Side-chain edits in a nanobody designed against a PhnB-like protein

The target was a PhnB-like domain-containing protein from Gammaproteobacteria, with the sequence: MRIIPYLTFNGNCKQAFALYKEVLGGDLFSMSFAEAPEETGMPKDPNLIMHTCLTVGAFSLMASDCPPGQPFRKPQGVSVSLNVDSVEEAERLFNGLSAGGSVYMPLEKTFWAERFAMFEDRFGIAWMVNCEGEK

The starting nanobody, numbered sequentially rather than by an antibody scheme, was: QVQLQESGGGLVQAGGSLRLSCAASGFISPTSDNGWYRQAPGKEREFVAWILVGGYRFYADSVKGRFTISRDNAKNTVYLQMNSLKPEDTAVYYCARRDFTDTEGFEYWGQGTQVTVSS

Here is the predicted structure of the unmutated complex.
Amino acid sequence: MRIIPYLTFNGNCKQAFALYKEVLGGDLFSMSFAEAPEETGMPKDPNLIMHTCLTVGAFSLMASDCPPGQPFRKPQGVSVSLNVDSVEEAERLFNGLSAGGSVYMPLEKTFWAERFAMFEDRFGIAWMVNCEGEK
Amino acid sequence: QVQLQESGGGLVQAGGSLRLSCAASGFISPTSDNGWYRQAPGKEREFVAWILVGGYRFYADSVKGRFTISRDNAKNTVYLQMNSLKPEDTAVYYCARRDFTDTEGFEYWGQGTQVTVSS
Repeated sequence: MRIIPYLTFNGNCKQAFALYKEVLGGDLFSMSFAEAPEETGMPKDPNLIMHTCLTVGAFSLMASDCPPGQPFRKPQGVSVSLNVDSVEEAERLFNGLSAGGSVYMPLEKTFWAERFAMFEDRFGIAWMVNCEGEK
Repeated sequence: QVQLQESGGGLVQAGGSLRLSCAASGFISPTSDNGWYRQAPGKEREFVAWILVGGYRFYADSVKGRFTISRDNAKNTVYLQMNSLKPEDTAVYYCARRDFTDTEGFEYWGQGTQVTVSS
């Protein structure tokens, strides 16, 4: 059994996962709607993502774009938490992902963590960065 | 590697219902697209229904409102609930599956199950 976050975008999944690969590293697999099964009535658009998977070590993020003509619901009430061991990595992740987004808690020391941040990136995905450090 | 087994076909009266199942076995991916096609005698195989990894469903116009695709990932099984059946729904129904690994996708087909709708 694997628990994998499956994210939903409204047309910008390709750009979002390009950023996530740049910042998180790992291996990216994508399949656009240009590769949709024949005669299904799905759009044949290479810029809309039918399925993508970014694999970072033992962990994966998956996503798709909402097909045109179907209801889009922005992800809410969920955050992807990045737990790291060093302040340097926490700063790199926060700076890379938060640019152009909305910062709810800036990356700072808290009572429980050497560094902690909460933010939404420019594609509408909520993140946490948590570095407990040497405590 | 992956074997698909259809079941639930048979003879039914017009207006009746059937539920087809497609069970997958072997080295299967936890993430997949799945669907159904059908082929009537003397006709080309045609699309019936498809369900994406993200759960979006697509149907041929001829079956919208009557057929519902669903899946049970714990059982690796895909279903086609067929309601308000018509004689023109008579065909061999094939299930199809595209398994996605983290790096690629693979396509598999079943051997088919006969559905016959009598007037």

Every structure and binding outcome described here was computed, not measured.

In the first round, Y56E/F100L in the binder was predicted to strongly disfavor binding. In the starting design, Y56 of CDR2 lay against target C66, P67 and Q70, and F100 of CDR3 against target M31 and H51. The variant could not be placed reliably on the target. Losing aromatic surface was a plausible cause, but the two edits could not be judged separately.

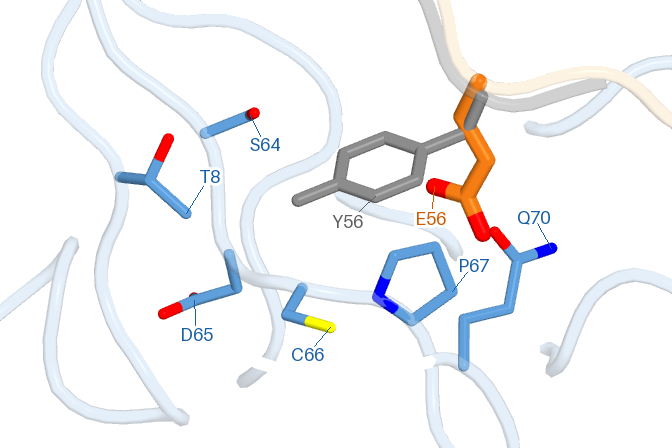
Y56E laid onto the starting pose near target C66, P67 and Q70, with the old side chain gray, the new one orange and target residues blue. Throughout, dashed lines are the polar contacts of just the one model drawn; the text counts only contacts that most of the models share.

With L52F/R98N in the second round, predicted binding deteriorated relative to the current lead, still the starting design. L52 in CDR2 had nestled among the hydrophobic target residues F33, M42 and M50, while R98 in CDR3 had touched target P37 and hydrogen-bonded to the backbone of E35. No dependable complex emerged. Phenylalanine may have crowded the leucine's site, or asparagine may have suited position 98 poorly.

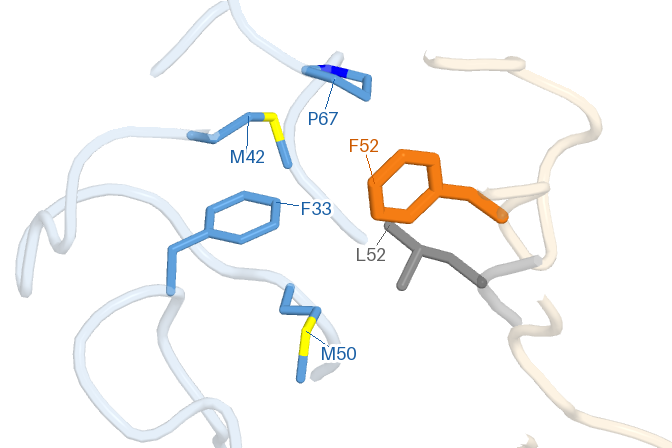
L52F beside target F33, M42, M50 and P67.

Predicted affinity for the R98P variant of the third round went down sharply, and its binding mode was uncertain. Proline could not reproduce the arginine's hydrogen bond to target E35. It also restricts the backbone and lacks an amide hydrogen, so it may have distorted the base of CDR3.

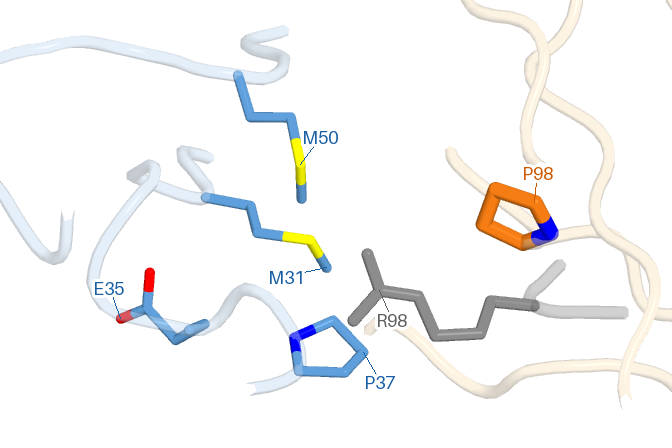
R98P beside target M31, E35, P37 and M50.

In the fourth round, G105N in CDR3 was predicted to have a neutral influence on binding. Glycine had only grazed target F29, whereas asparagine rested against target M31. The new contact brought no clear benefit, perhaps because a polar amide is an indifferent partner for methionine, and the edit was not kept.

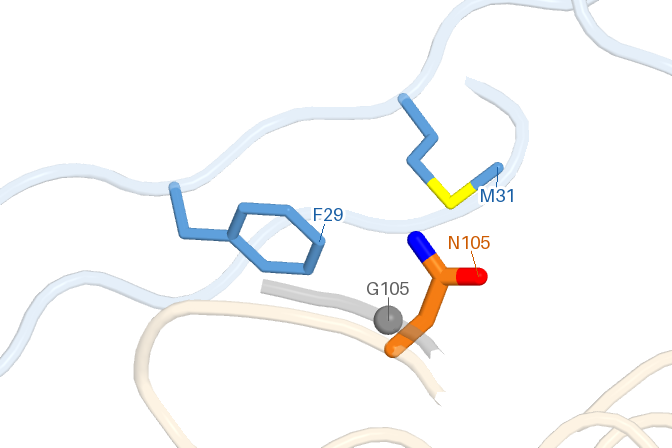
G105N beside target F29 and M31.

With T31L in the fifth round, modelled binding fell below that of the current lead. This CDR1 threonine had contacted target M62, and the variant had no well-defined placement. Although leucine often pairs well with methionine, there may have been too little room for it here.

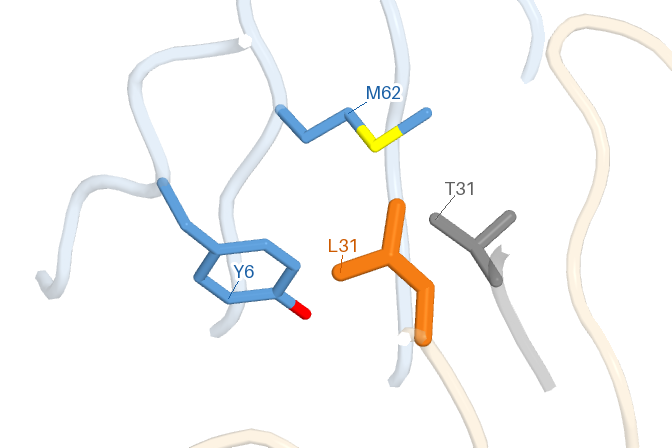
T31L beside target Y6 and M62.

Predicted affinity for the sixth-round variant, G54D, dropped steeply, leaving no convincing complex. G54 in CDR2 had made no consistent contact with the target, so lost contacts did not explain the result. The loop may have needed a conformation accessible to glycine, or the site may not have tolerated a charge.

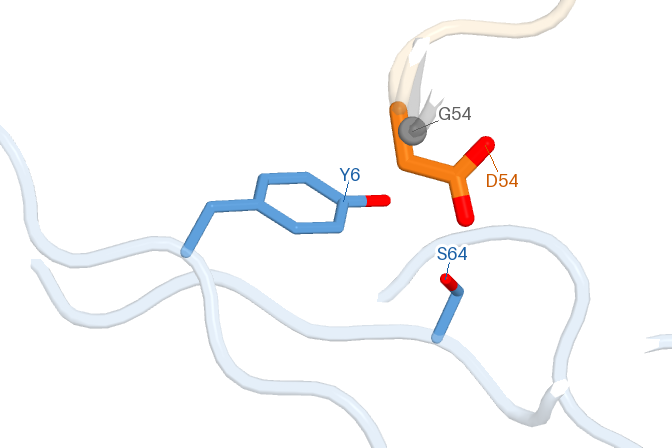
G54D laid onto the starting pose near target Y6 and S64.

In the seventh round, F100N in CDR3 was predicted to weigh heavily against binding. The phenyl ring had lain against target M31 and H51, and without it the binder's position became uncertain. This single edit suggested that the site needed a large nonpolar side chain, consistent with the way aromatic rings associate with methionine and histidine.

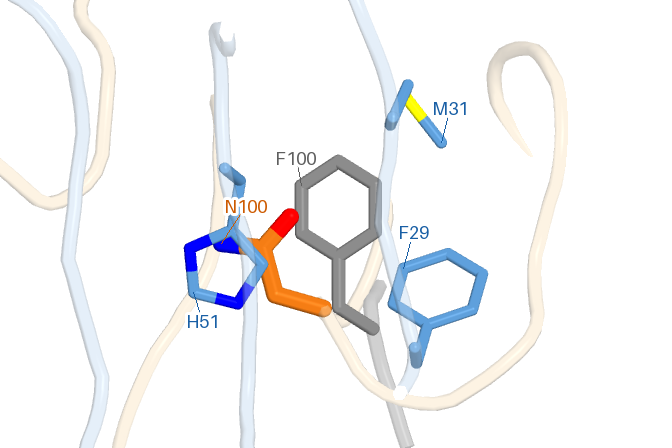
F100N beside target F29, M31 and H51.

With G105A in the eighth round, predicted binding improved, and the variant became the current lead. In place of glycine's marginal contact with target F29, alanine leaned on target M31. Asparagine had reached the same methionine without benefit, so a small nonpolar group appeared to be the better match. Alanine may also have steadied the loop.

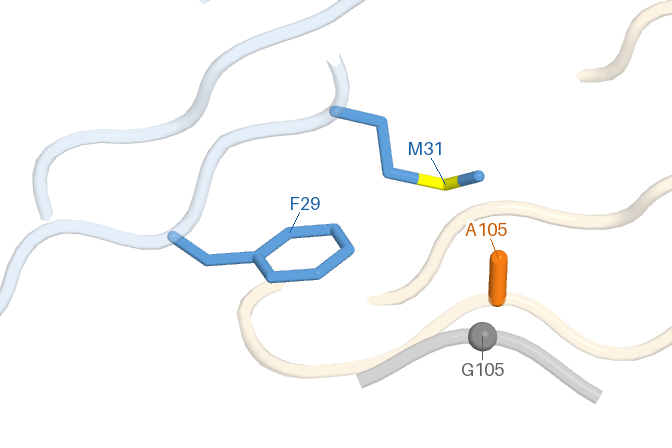
G105A beside target F29 and M31.

Predicted affinity for Y56W/D102E/E104K, in the ninth round, stayed about the same. Tryptophan retained the tyrosine's partners, added target T8 and D65, and hydrogen-bonded to the backbone of target P71. In CDR3, E102 preserved the aspartate's salt bridge to target R2 and its contact with C53, but exchanged a hydrogen bond to S60 for contact with M62. Binder position 104 only brushed target F29 with either charge. Other contacts shifted in both directions, including loss of the bond between binder R98 and target E35. Gains and losses may have cancelled, and the variant was set aside.

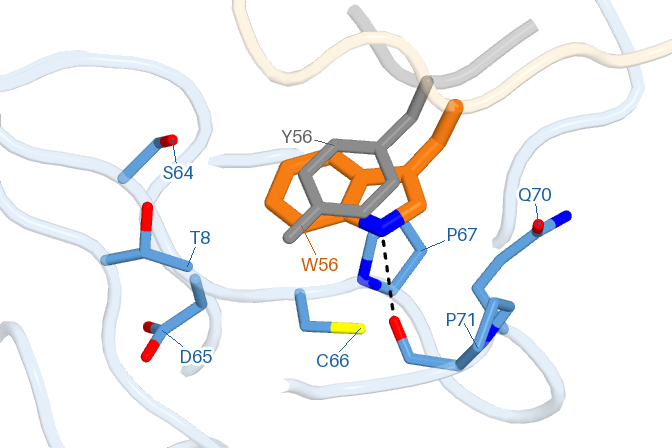
Y56W beside target T8, D65, C66, P67, Q70 and P71.

In the tenth round, G55D in CDR2 was predicted to neither favor nor disfavor binding, and it was not retained. Neither residue engaged the target steadily, although binder R98 lost a contact with target M31. Aspartate was thus tolerated here, unlike at neighboring position 54, possibly because it faced solvent.

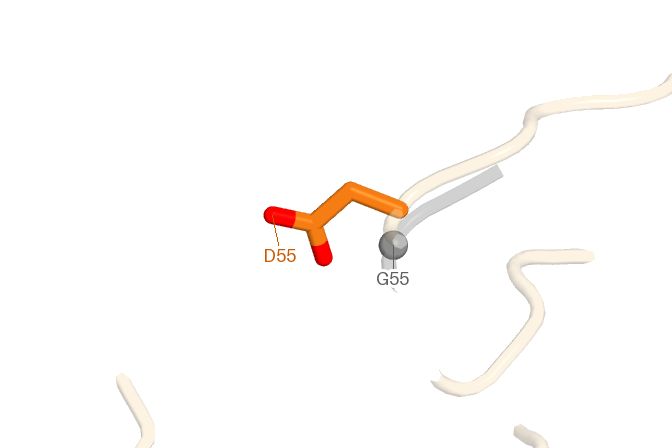
G55D, with no target residue near enough to be drawn.

With Y56S in the eleventh round, computed binding weakened relative to the current lead. Tyrosine had spanned target C66, P67 and Q70, whereas serine reached only P67. Since both carry a hydroxyl, the broad ring was probably what this patch required.

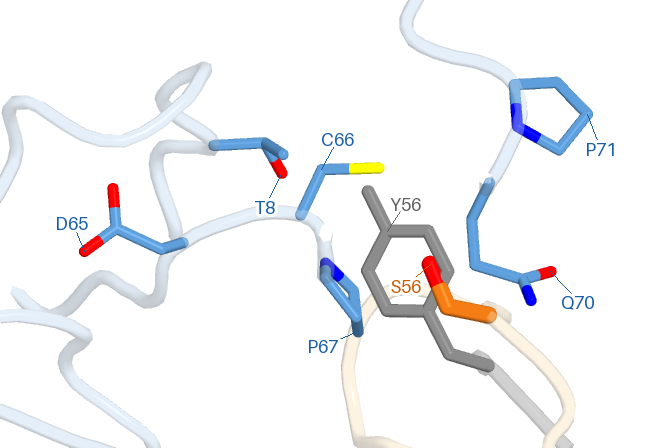
Y56S beside target C66, P67 and Q70.

Predicted affinity for L52Y/F100V, in the twelfth round, fell greatly, and no reliable bound arrangement was found. Tyrosine brought bulk and a hydroxyl to the position that had met target F33, M42 and M50, while valine offered less surface than phenylalanine to target M31 and H51. Either edit could have been responsible.

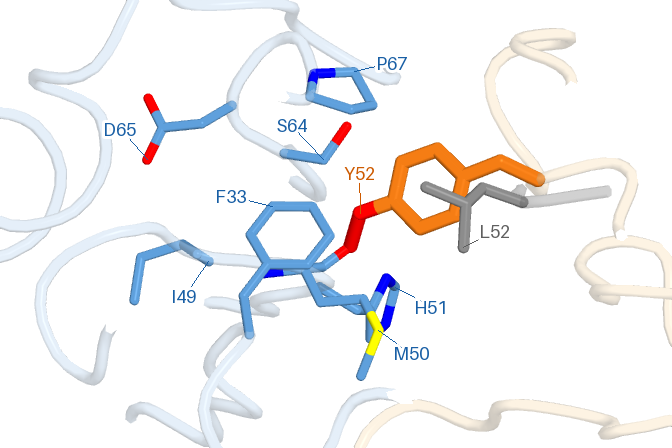
L52Y beside target F33, M50, H51 and P67.

In the thirteenth round, T31D/R98K/D102L was predicted to impair binding severely. In the current lead, binder T31 skimmed target H51 and M62, and binder R98 contacted target M31, P37 and the E35 backbone. Binder D102 touched target C53 and made polar links to R2 and S60, which leucine could not form. Their loss was a reasonable explanation, but with simultaneous edits and no trustworthy model of the complex, it remained unproven.

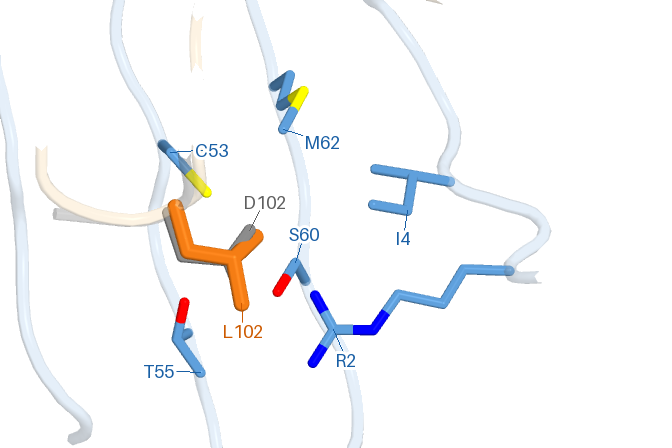
D102L beside target R2, C53, S60 and M62.

With Y56W/R98L in the fourteenth round, predicted binding improved, and both edits joined G105A in the current lead. Tryptophan again extended the tyrosine's contacts to target T8, D65 and the P71 backbone. Leucine kept the arginine's contact with target P37 but gave up M31 and E35, showing that the E35 hydrogen bond was dispensable in this setting. In the binder framework, Y37 gained a hydrogen bond to the backbone of target E39 and R45 a salt bridge to target E38, while some packing was lost, including that of binder F100 on target M31. Because Y56W had also appeared in a neutral combination and R98L was never tried alone, neither could be given sole credit.

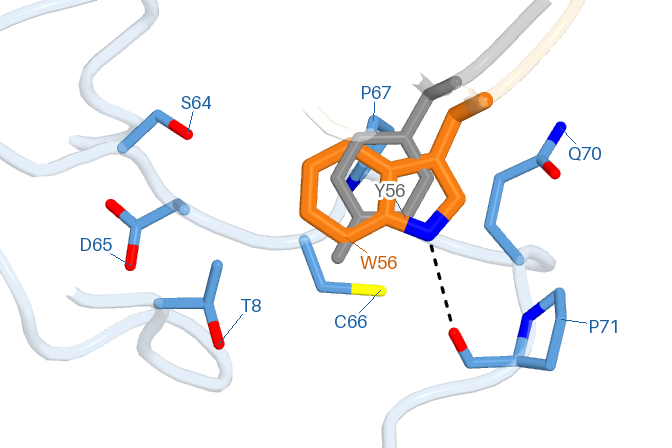
Y56W among target T8, D65, C66, P67, Q70 and P71.

Predicted affinity for S32Y/F58T/E104R, in the fifteenth round, went up, and all three edits were carried forward. F58 in CDR2 had rested on target M42 and P67. Threonine instead fitted against G41 and M42 and hydrogen-bonded to the backbone of T40 in the same target loop. Binder position 32 in CDR1 still had no consistent partner, and position 104 still only grazed target F29. Elsewhere, binder W56 traded target D65 for F72, binder F47 regained target E39, and the backbone of binder T101 bonded to target H51. The contacts pointed toward F58T, although no variant isolated it.

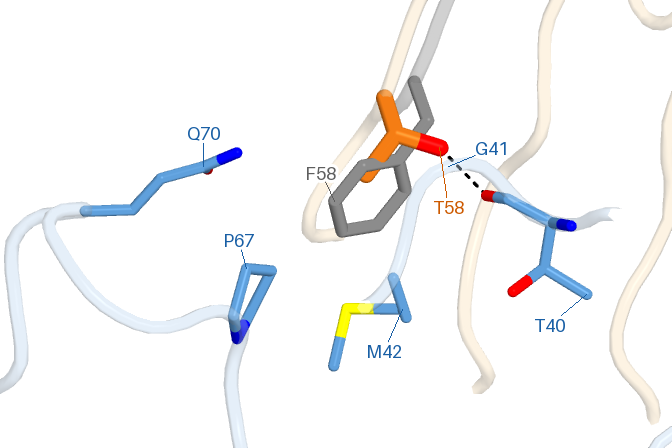
F58T beside target T40, G41, M42 and P67.

In the sixteenth round, T58H in CDR2 was predicted to strongly disfavor binding. Histidine kept only target M42, losing G41 and the hydrogen bond to T40, and the contacts just gained by binder F47, W56 and T101 disappeared too. A compact hydroxyl-bearing residue seemed to allow a close fit to this target loop that neither ring provided.

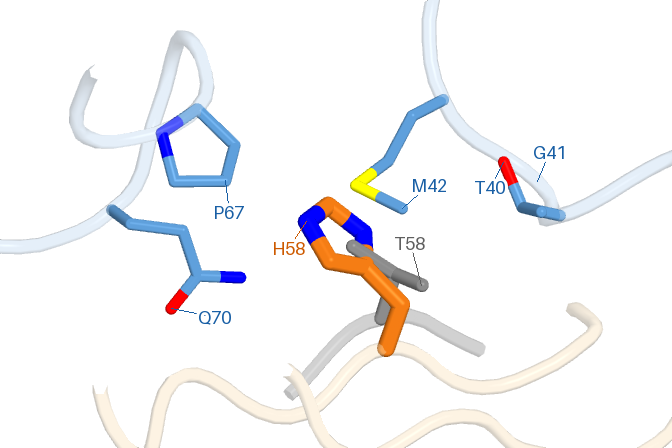
T58H beside target T40, G41 and M42.

The best design overall came from the fifteenth round and carried S32Y/Y56W/F58T/R98L/E104R/G105A. Its interface was modelled with confidence, and it was predicted to bind far better than the start. Its sequence was: QVQLQESGGGLVQAGGSLRLSCAASGFISPTYDNGWYRQAPGKEREFVAWILVGGWRTYADSVKGRFTISRDNAKNTVYLQMNSLKPEDTAVYYCARLDFTDTRAFEYWGQGTQVTVSS

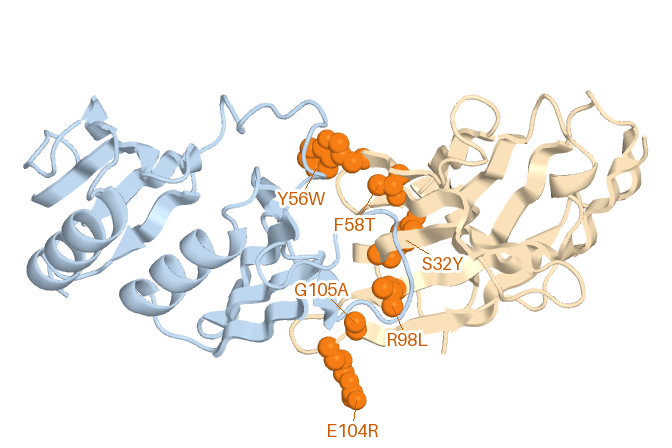
The final complex, with the target pale blue, the binder pale orange and side chains that differ from the start as orange spheres.

Taken together, the predictions favored an interface carried by CDR2 and CDR3, supported by framework Y37, R45 and F47 along the target loop from E38 to G41. In CDR2, they favored a large aromatic at position 56 over target C66, P67 and Q70, threonine at 58 against the target T40 backbone, and the original leucine at 52 beside target F33 and M42. In CDR3, they favored phenylalanine at 100 against target M50 and H51, an acid at 102 facing target R2, and alanine at 105 on target M31, with leucine at 98 accommodated beside target P37. Single edits argued against leucine at binder position 31, aspartate at 54, serine at 56, histidine at 58, proline at 98 and asparagine at 100. Aromatics at 52, aliphatic residues at 100 and loss of the acid at 102 were also disfavored, though they were tested only alongside other edits.